# Recognition of a strand-and-loop surface on a Rheinheimera DUF306 protein

A surface that mixes exposed methionines, very small residues and charged side chains poses an awkward chemical problem: a partner must cover the nonpolar patches without leaving the polar groups beside them buried and unpaired. The DUF306 domain-containing protein from Rheinheimera presented such a surface, built from strands and loops, to an antibody Fv.

Target sequence: MITSIRRATLLGATFSFAACQPPGLLSGQYIEVNPAGDDKALSLNFEQGSLSGFTGCNRAMGSFNIDKGELVVSQLAGTMMACSEQAMAREQAFTQFLQNKPLLSIEDKVLVLRKDDTEYRFVAQH

Starting Fv: VH: QVQLQESGPGLVKPSQTLSLTCSFSGFSLTSRYTWVGWIRQPSGKGLEWLAHINGNDFIFYNPSLKSRLTISKDTSKNQVSLKITSVTAADTAVYFCAHLDMKLLTYKYWGQGTLVTVSS VL: DIQMTQSTSSLSASVGDRVTITCRASQSVFDFLNWYQQKPGKAVKLLIYYASKLQSGVPSRFSGSGSGTDYTLTISSLQQEDFATYFCQQVFDFPETFGQGTKLEIK

Computed backbone of the complex, before any changes:
Amino acid sequence: MITSIRRATLLGATFSFAACQPPGLLSGQYIEVNPAGDDKALSLNFEQGSLSGFTGCNRAMGSFNIDKGELVVSQLAGTMMACSEQAMAREQAFTQFLQNKPLLSIEDKVLVLRKDDTEYRFVAQH
Amino acid sequence: QVQLQESGPGLVKPSQTLSLTCSFSGFSLTSRYTWVGWIRQPSGKGLEWLAHINGNDFIFYNPSLKSRLTISKDTSKNQVSLKITSVTAADTAVYFCAHLDMKLLTYKYWGQGTLVTVSS
Amino acid sequence: DIQMTQSTSSLSASVGDRVTITCRASQSVFDFLNWYQQKPGKAVKLLIYYASKLQSGVPSRFSGSGSGTDYTLTISSLQQEDFATYFCQQVFDFPETFGQGTKLEIK
Repeated sequence: MITSIRRATLLGATFSFAACQPPGLLSGQYIEVNPAGDDKALSLNFEQGSLSGFTGCNRAMGSFNIDKGELVVSQLAGTMMACSEQAMAREQAFTQFLQNKPLLSIEDKVLVLRKDDTEYRFVAQH
Repeated sequence: QVQLQESGPGLVKPSQTLSLTCSFSGFSLTSRYTWVGWIRQPSGKGLEWLAHINGNDFIFYNPSLKSRLTISKDTSKNQVSLKITSVTAADTAVYFCAHLDMKLLTYKYWGQGTLVTVSS
Repeated sequence: DIQMTQSTSSLSASVGDRVTITCRASQSVFDFLNWYQQKPGKAVKLLIYYASKLQSGVPSRFSGSGSGTDYTLTISSLQQEDFATYFCQQVFDFPETFGQGTKLEIK
């Protein structure tokens, strides 16, 4: 489909400025679309270069910027609660994904983060 | 023992900048897991979180107040400072600093608070 | 922002009573919910974290319960020193927010 044409590359290429977007341009709360089964919804909150969220079991905080269409996330500090093995594995997968500079797009209040064959979708909160 | 103490001007005139200092002992503000935050309480009202800063200079501000807030630290003096610009009567409150334990997301240790009144 | 509501602003009880204080969140906070005790002229004291975990040094008559949007602080047998204002705080989403407080008065 055209929406996925060189989706990562096209978005990167269409940012002809080559400069990062200022951190303050990405703003607000985003909640995971249709989390699987009984999983608690993931969330991300962006506030002028600061990132916080729920990563599956724990709350996490750090900083971010957007560089050539990629979300670049700092080393995170998080709570240290214990959850089920499934929730902890899910959290590890999501936090590793965030560290891999996923390609970012926002369409009609839907935040899409993509890296390789992995995608997470979040809907904007009012 | 962990201790925090706020100091402030007591009285500030409208439109001026309110400056607060938190002096602490019993911990060092040197890691991403150790934070100092500021919380205020207007008379007869609830608590409002303002800002916090960690040992790695990561900073979060309450979005409703962010344009007027600046938090900073002086690690050598074990101090954290908060400035609030363009104050009005709505900024009259008791101001607390507190140690945030990031691993539990709890404000475990608080100062006694310092009253700041904004009045002509 | 997640709004925290403590529907009761003030309540009165006698020493020995069982007291409950409620807190409602405008959306689910997944047990990221703390309770604090505030007395005039004293530092605020953490009582309960993660909805139900008792902070070290807090008497066992205090307990927390609830899930989702509805949380409760319980004092099983009220003591004279429990006269205070009690606040809930959600720490699930930014900005972290507090309830308005419930003042507990001893008859």

All structures and outcomes described here were computed, and no affinity was measured. Residues are numbered sequentially along each chain, without an antibody numbering scheme. Each variant was made from the best design so far and compared with it.

## The target's strands

Light-chain F92->W enlarged a CDR-L3 ring that rested on target F54, at a position whose backbone hydrogen-bonded to target R59. For this variant, the predicted strength of binding fell sharply, and phenylalanine was kept.

The complex could not be modelled reliably, so the contacts of the tryptophan were unknown. The larger indole may have been hard to accommodate beside target F54 without displacing the backbone from its partner.

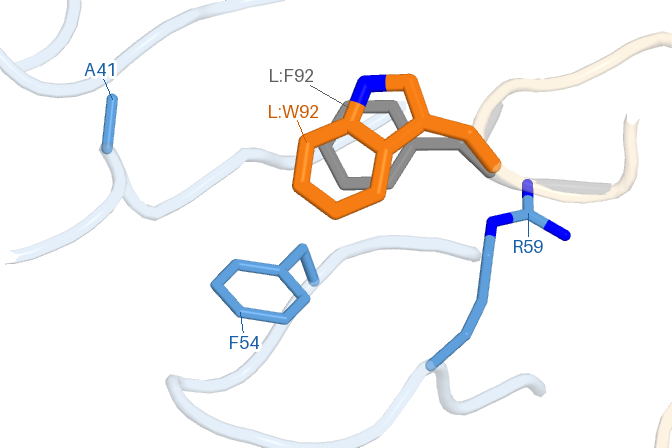
Light-chain F92->W near target A41, F54 and R59, with the old side chain in gray, the new one in orange and target residues in blue. Here and below, any dashes link polar atoms that lie close in one sampled model; a bond that most other predictions lack is treated as absent in the text.

Heavy-chain F58->Y added a hydroxyl to a CDR-H2 ring that lay against target G62. The change was expected to strengthen binding, and it was carried forward.

The tyrosine still met target G62, extended to S63 and S74, and formed a hydrogen bond with S74. A wholly nonpolar ring was plausibly a poor neighbour for these serines, and a polar tip eased the mismatch.

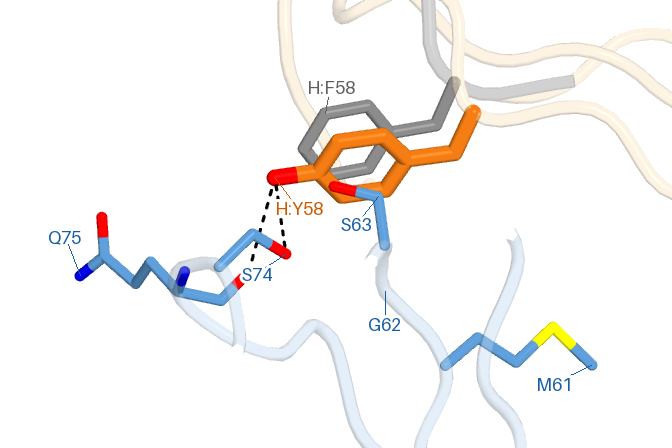
Heavy-chain F58->Y with target G62, S63 and S74.

## CDR-H1 and the loop around target A77

Heavy-chain Y33->F removed the hydroxyl from a ring in contact with target A77. In this variant, modelled recognition of the target was much poorer, and tyrosine stayed.

No dependable placement of the antibody emerged. The tyrosine had shown no hydrogen bond to the target, so its contacts did not explain so large a loss.

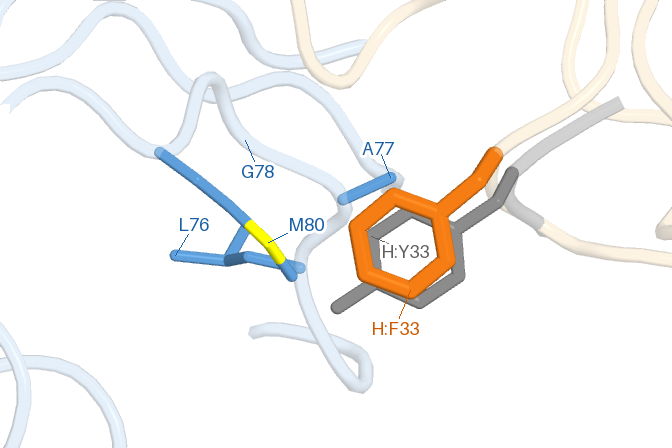
Heavy-chain Y33->F beside target L76, A77, G78 and M80.

Heavy-chain R32->G deleted a side chain that lay along target Q75 and A77 and hydrogen-bonded to Q75 and the backbone of L76. Computed binding strength dropped steeply, and the change was discarded.

This complex, too, had no trustworthy structure. Glycine offers no side chain for packing and makes a backbone more flexible, and either effect could have unsettled CDR-H1.

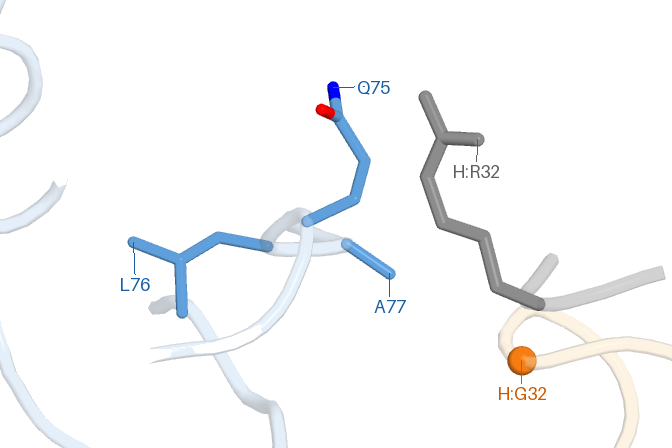
Heavy-chain R32->G beside target Q75, L76 and A77.

## The polar side chains of target K40 and Q75

Light-chain F30->N put a small amide in place of a CDR-L1 ring that leaned on target K40. The prediction was that this greatly strengthened binding, and the variant became the best design so far.

The asparagine stayed in contact with target K40 and added a hydrogen bond to it. A lysine ends in a charged, well-hydrated group, which probably made a compact polar neighbour more suitable than a bulky hydrophobic one.

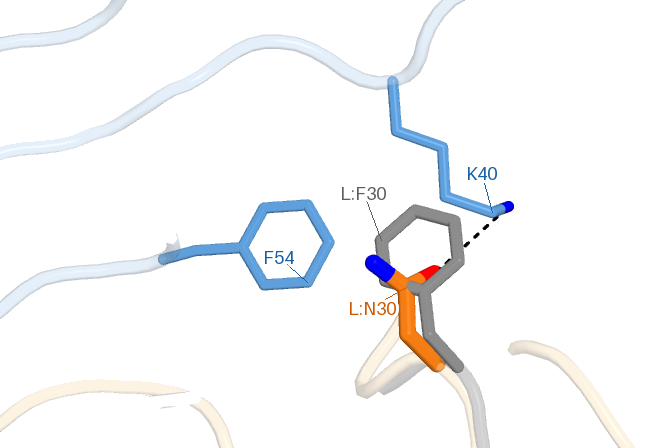
Light-chain F30->N with target K40 and F54.

Heavy-chain R32->A left only a methyl group where arginine had packed against target Q75 and A77 and hydrogen-bonded to Q75 and L76. Predicted recognition of the target was poorer, so arginine was retained.

The alanine only grazed target A77, and elsewhere the salt bridge between light-chain E96 and target R59 disappeared. Like glycine, alanine seemed too short to cover this stretch of loop, although neither variant separated lost packing from lost hydrogen bonds.

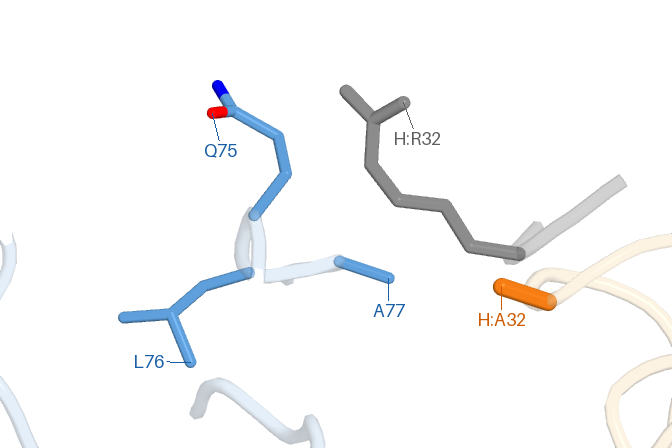
Heavy-chain R32->A with target Q75, L76 and A77.

## The surface under CDR-H2 and CDR-H3

Heavy-chain Y58->V placed a small branched side chain where tyrosine had touched target G62 and S63 and hydrogen-bonded to S74. For this variant, the computed strength of binding grew, and valine was carried forward.

The valine touched only target G62, while nearby heavy-chain F60 gained a contact with target E47. The bond to target S74 was evidently dispensable. Tyrosine and valine may have relieved the same poor fit of phenylalanine in different ways, with the smaller residue also letting CDR-H2 settle against the strands.

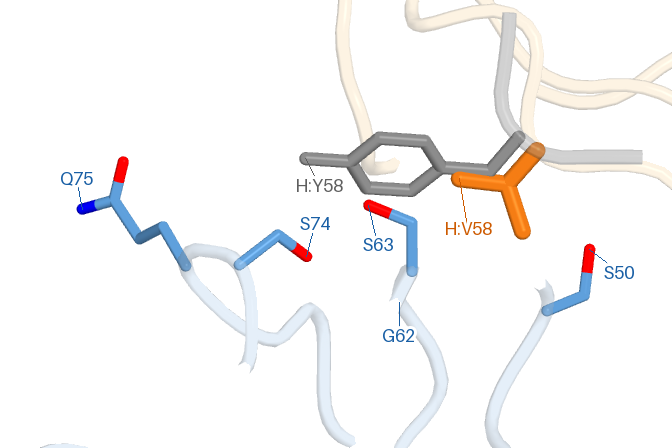
Heavy-chain Y58->V near target S50, G62, S63 and S74.

Heavy-chain L104->I moved the branch point of a CDR-H3 side chain that only brushed target T79 and M81. The change was expected to leave binding essentially unchanged, and leucine remained.

The isoleucine rested against target M81. The two isomers are alike in size and hydrophobicity, and this lightly engaged position apparently made little distinction between them.

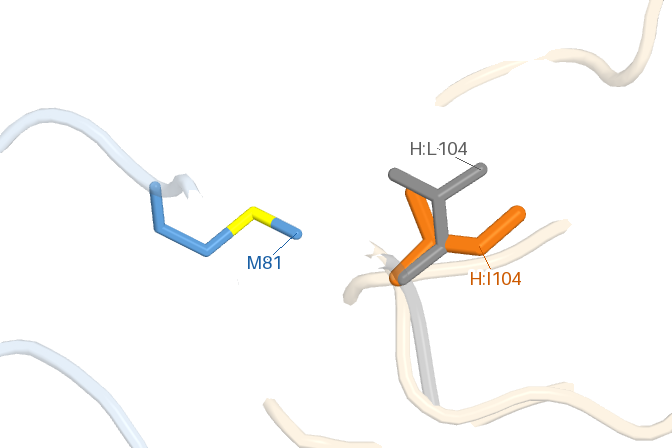
Heavy-chain L104->I next to target M81.

Heavy-chain F60->L replaced a CDR-H2 ring that spread across target E47, S50, L51, S52 and M61. In this variant, modelled recognition was poorer, and phenylalanine was kept.

The leucine reached only target S50 and M61. Light-chain F94 also lost its contact with target E47, and light-chain E96 its salt bridge to target R59. A broad, flat ring probably covered these strands, and supported the adjoining light-chain contacts, better than a branched side chain could.

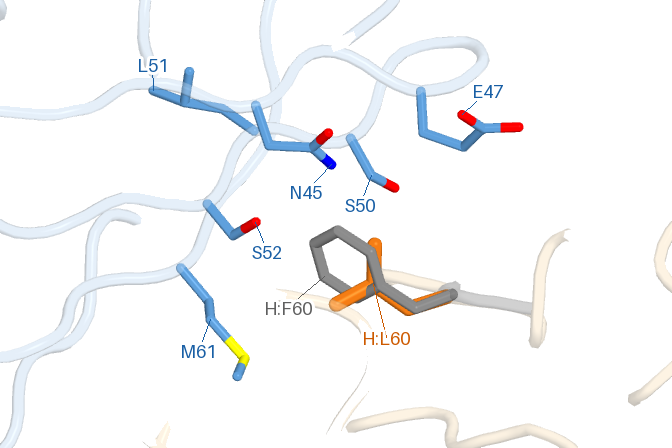
Heavy-chain F60->L over target E47, S50, L51, S52 and M61.

## Contacts of CDR-H1 and CDR-L3

Heavy-chain R32->I substituted a branched hydrocarbon for the arginine that packed and hydrogen-bonded along target Q75 to A77. The predicted strength of binding persisted at about the same level, and the best design so far kept arginine.

The isoleucine packed against target Q75 and A77 without the hydrogen bonds, while light-chain F32 lost touch with target F54. Set beside glycine and alanine, this suggested that enough bulk to cover the loop mattered more than charge or hydrogen bonding.

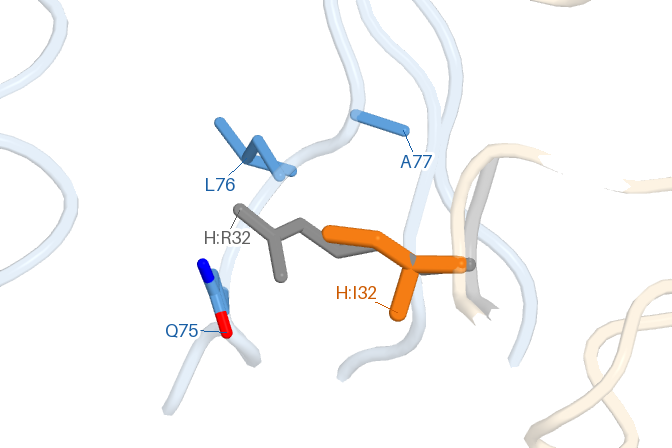
Heavy-chain R32->I alongside target Q75, L76 and A77.

Light-chain F94->Y added a hydroxyl to a CDR-L3 ring lying on target N45 and E47. The expectation was that binding stayed much as it was, and the change was not adopted.

The tyrosine lay on target S52 and M61 instead, and its backbone hydrogen-bonded to target Q29. Target E47 gained a hydrogen bond with the backbone of heavy-chain Y61 and packing with heavy-chain K66, but light-chain E96 lost its salt bridge to target R59. The gains and losses may have roughly cancelled.

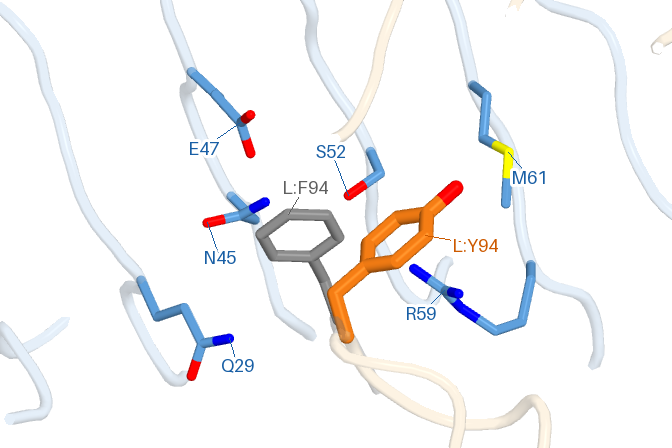
Light-chain F94->Y among target Q29, N45, E47, S52, R59 and M61.

Heavy-chain Y33->M exchanged the ring on target A77 for a flexible thioether chain. In this variant, computed recognition of the target was intact but no better, so tyrosine stayed.

The methionine preserved the contact with target A77, although heavy-chain F60 lost its contact with target E47. Neither a ring nor a hydroxyl therefore appeared essential, which left the large penalty for phenylalanine unexplained.

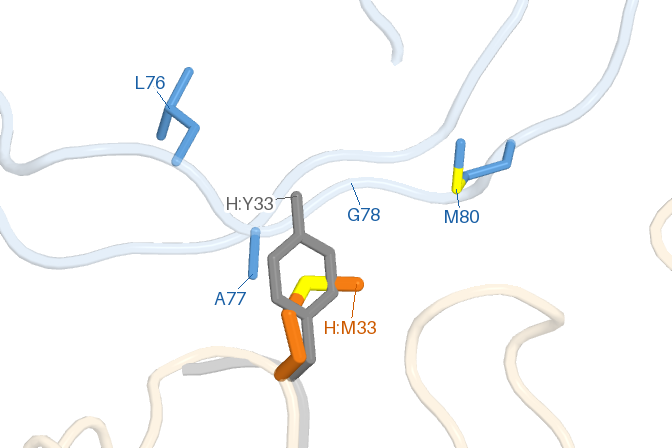
Heavy-chain Y33->M near target L76, A77, G78 and M80.

## The loops bearing target K40 and M81

Light-chain N30->D introduced a negative charge beside target K40, which the asparagine by then touched without a hydrogen bond. For this variant, the modelled strength of binding held about steady, and asparagine was retained.

The aspartate kept the contact and formed a salt bridge with target K40. The attraction may have been offset by the cost of drawing both charges partly out of water. Shedding the phenyl ring for a small polar group seemed to matter more than any particular bond.

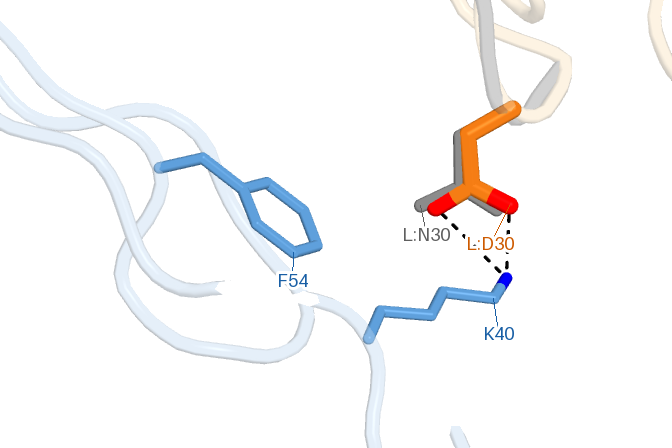
Light-chain N30->D with target K40 and F54.

Heavy-chain M102->F put a rigid ring in place of a CDR-H3 side chain nestled among target A60, M61, A77 and G78. The change was predicted to weaken binding, and it was dropped.

The phenylalanine kept those neighbours and also reached target T79. However, heavy-chain F60 parted from target E47, and light-chain F94 shifted from target N45 and E47 to M61. The ring probably altered how the Fv sat, whereas methionine could bend to fit between strand and loop.

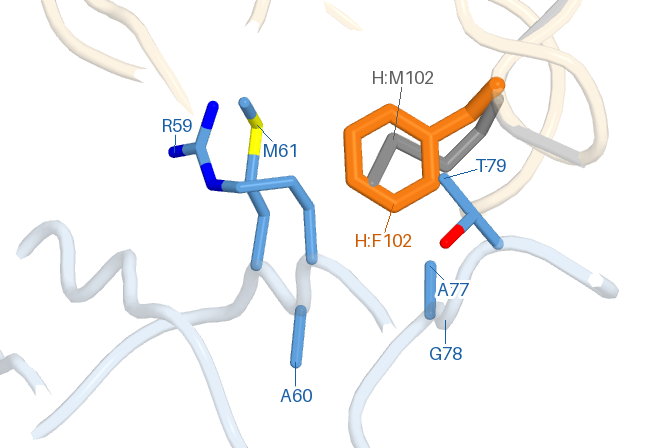
Heavy-chain M102->F among target A60, M61, A77, G78 and T79.

Light-chain Y50->H placed a smaller, more polar ring at the CDR-L2 position that rested on target M81. Predicted recognition of the target was about the same, and tyrosine remained.

The histidine also rested on target M81. Methionine associates readily with aromatic rings, and either ring seemed sufficient here.

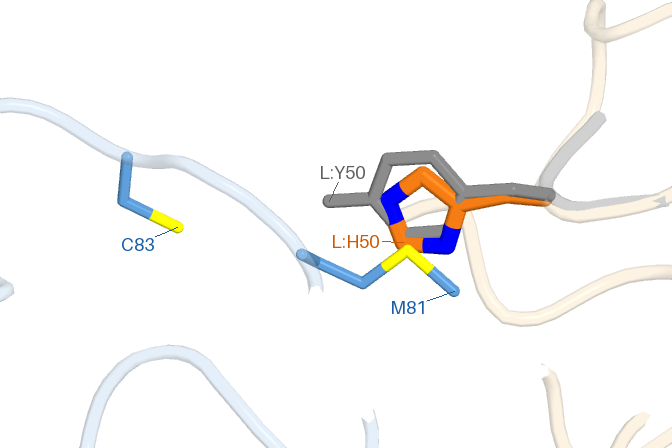
Light-chain Y50->H beside target M81 and C83.

## The assembled interface

The best design overall differed from the start by heavy-chain F58->V/light-chain F30->N, the valine having arrived by way of tyrosine. Its predicted binding was far better than that of the starting Fv, and its interface was modelled with confidence.

Final Fv: VH: QVQLQESGPGLVKPSQTLSLTCSFSGFSLTSRYTWVGWIRQPSGKGLEWLAHINGNDVIFYNPSLKSRLTISKDTSKNQVSLKITSVTAADTAVYFCAHLDMKLLTYKYWGQGTLVTVSS VL: DIQMTQSTSSLSASVGDRVTITCRASQSVNDFLNWYQQKPGKAVKLLIYYASKLQSGVPSRFSGSGSGTDYTLTISSLQQEDFATYFCQQVFDFPETFGQGTKLEIK

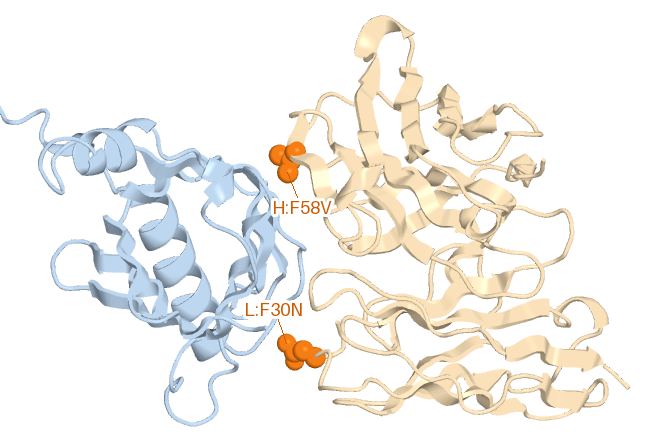
The whole final complex, with the target in pale blue, the Fv in pale orange, and the side chains of heavy-chain V58 and light-chain N30 as orange spheres.

In the model, target R59 was held by a salt bridge from light-chain E96 and by the backbones of light-chain V91 and F92, with light-chain F32 and heavy-chain L105 packed against it. The backbones of heavy-chain I59 and K103 hydrogen-bonded to target S50 and M80, respectively. Of these antibody positions only F92 was varied, so the importance of the others rested on structure alone.

The predictions favored phenylalanine at heavy-chain 60 and light-chain 92 to cover the strands, and flexible methionine at heavy-chain 102 between strand and loop. They preferred compact valine at heavy-chain 58 and a small polar residue, asparagine or aspartate, at light-chain 30. The loop around target A77 was best served by a substantial side chain at heavy-chain 32, arginine or isoleucine, and by tyrosine or methionine at heavy-chain 33. Heavy-chain 104 and light-chain 50 and 94 each tolerated a related residue.

The predictions argued against glycine or alanine at heavy-chain 32, leucine at heavy-chain 60, tryptophan at light-chain 92, and phenylalanine at light-chain 30 or heavy-chain 33, 58 and 102. Overall they favored matching size and polarity to each patch, since an added contact or salt bridge did not by itself ensure a better design.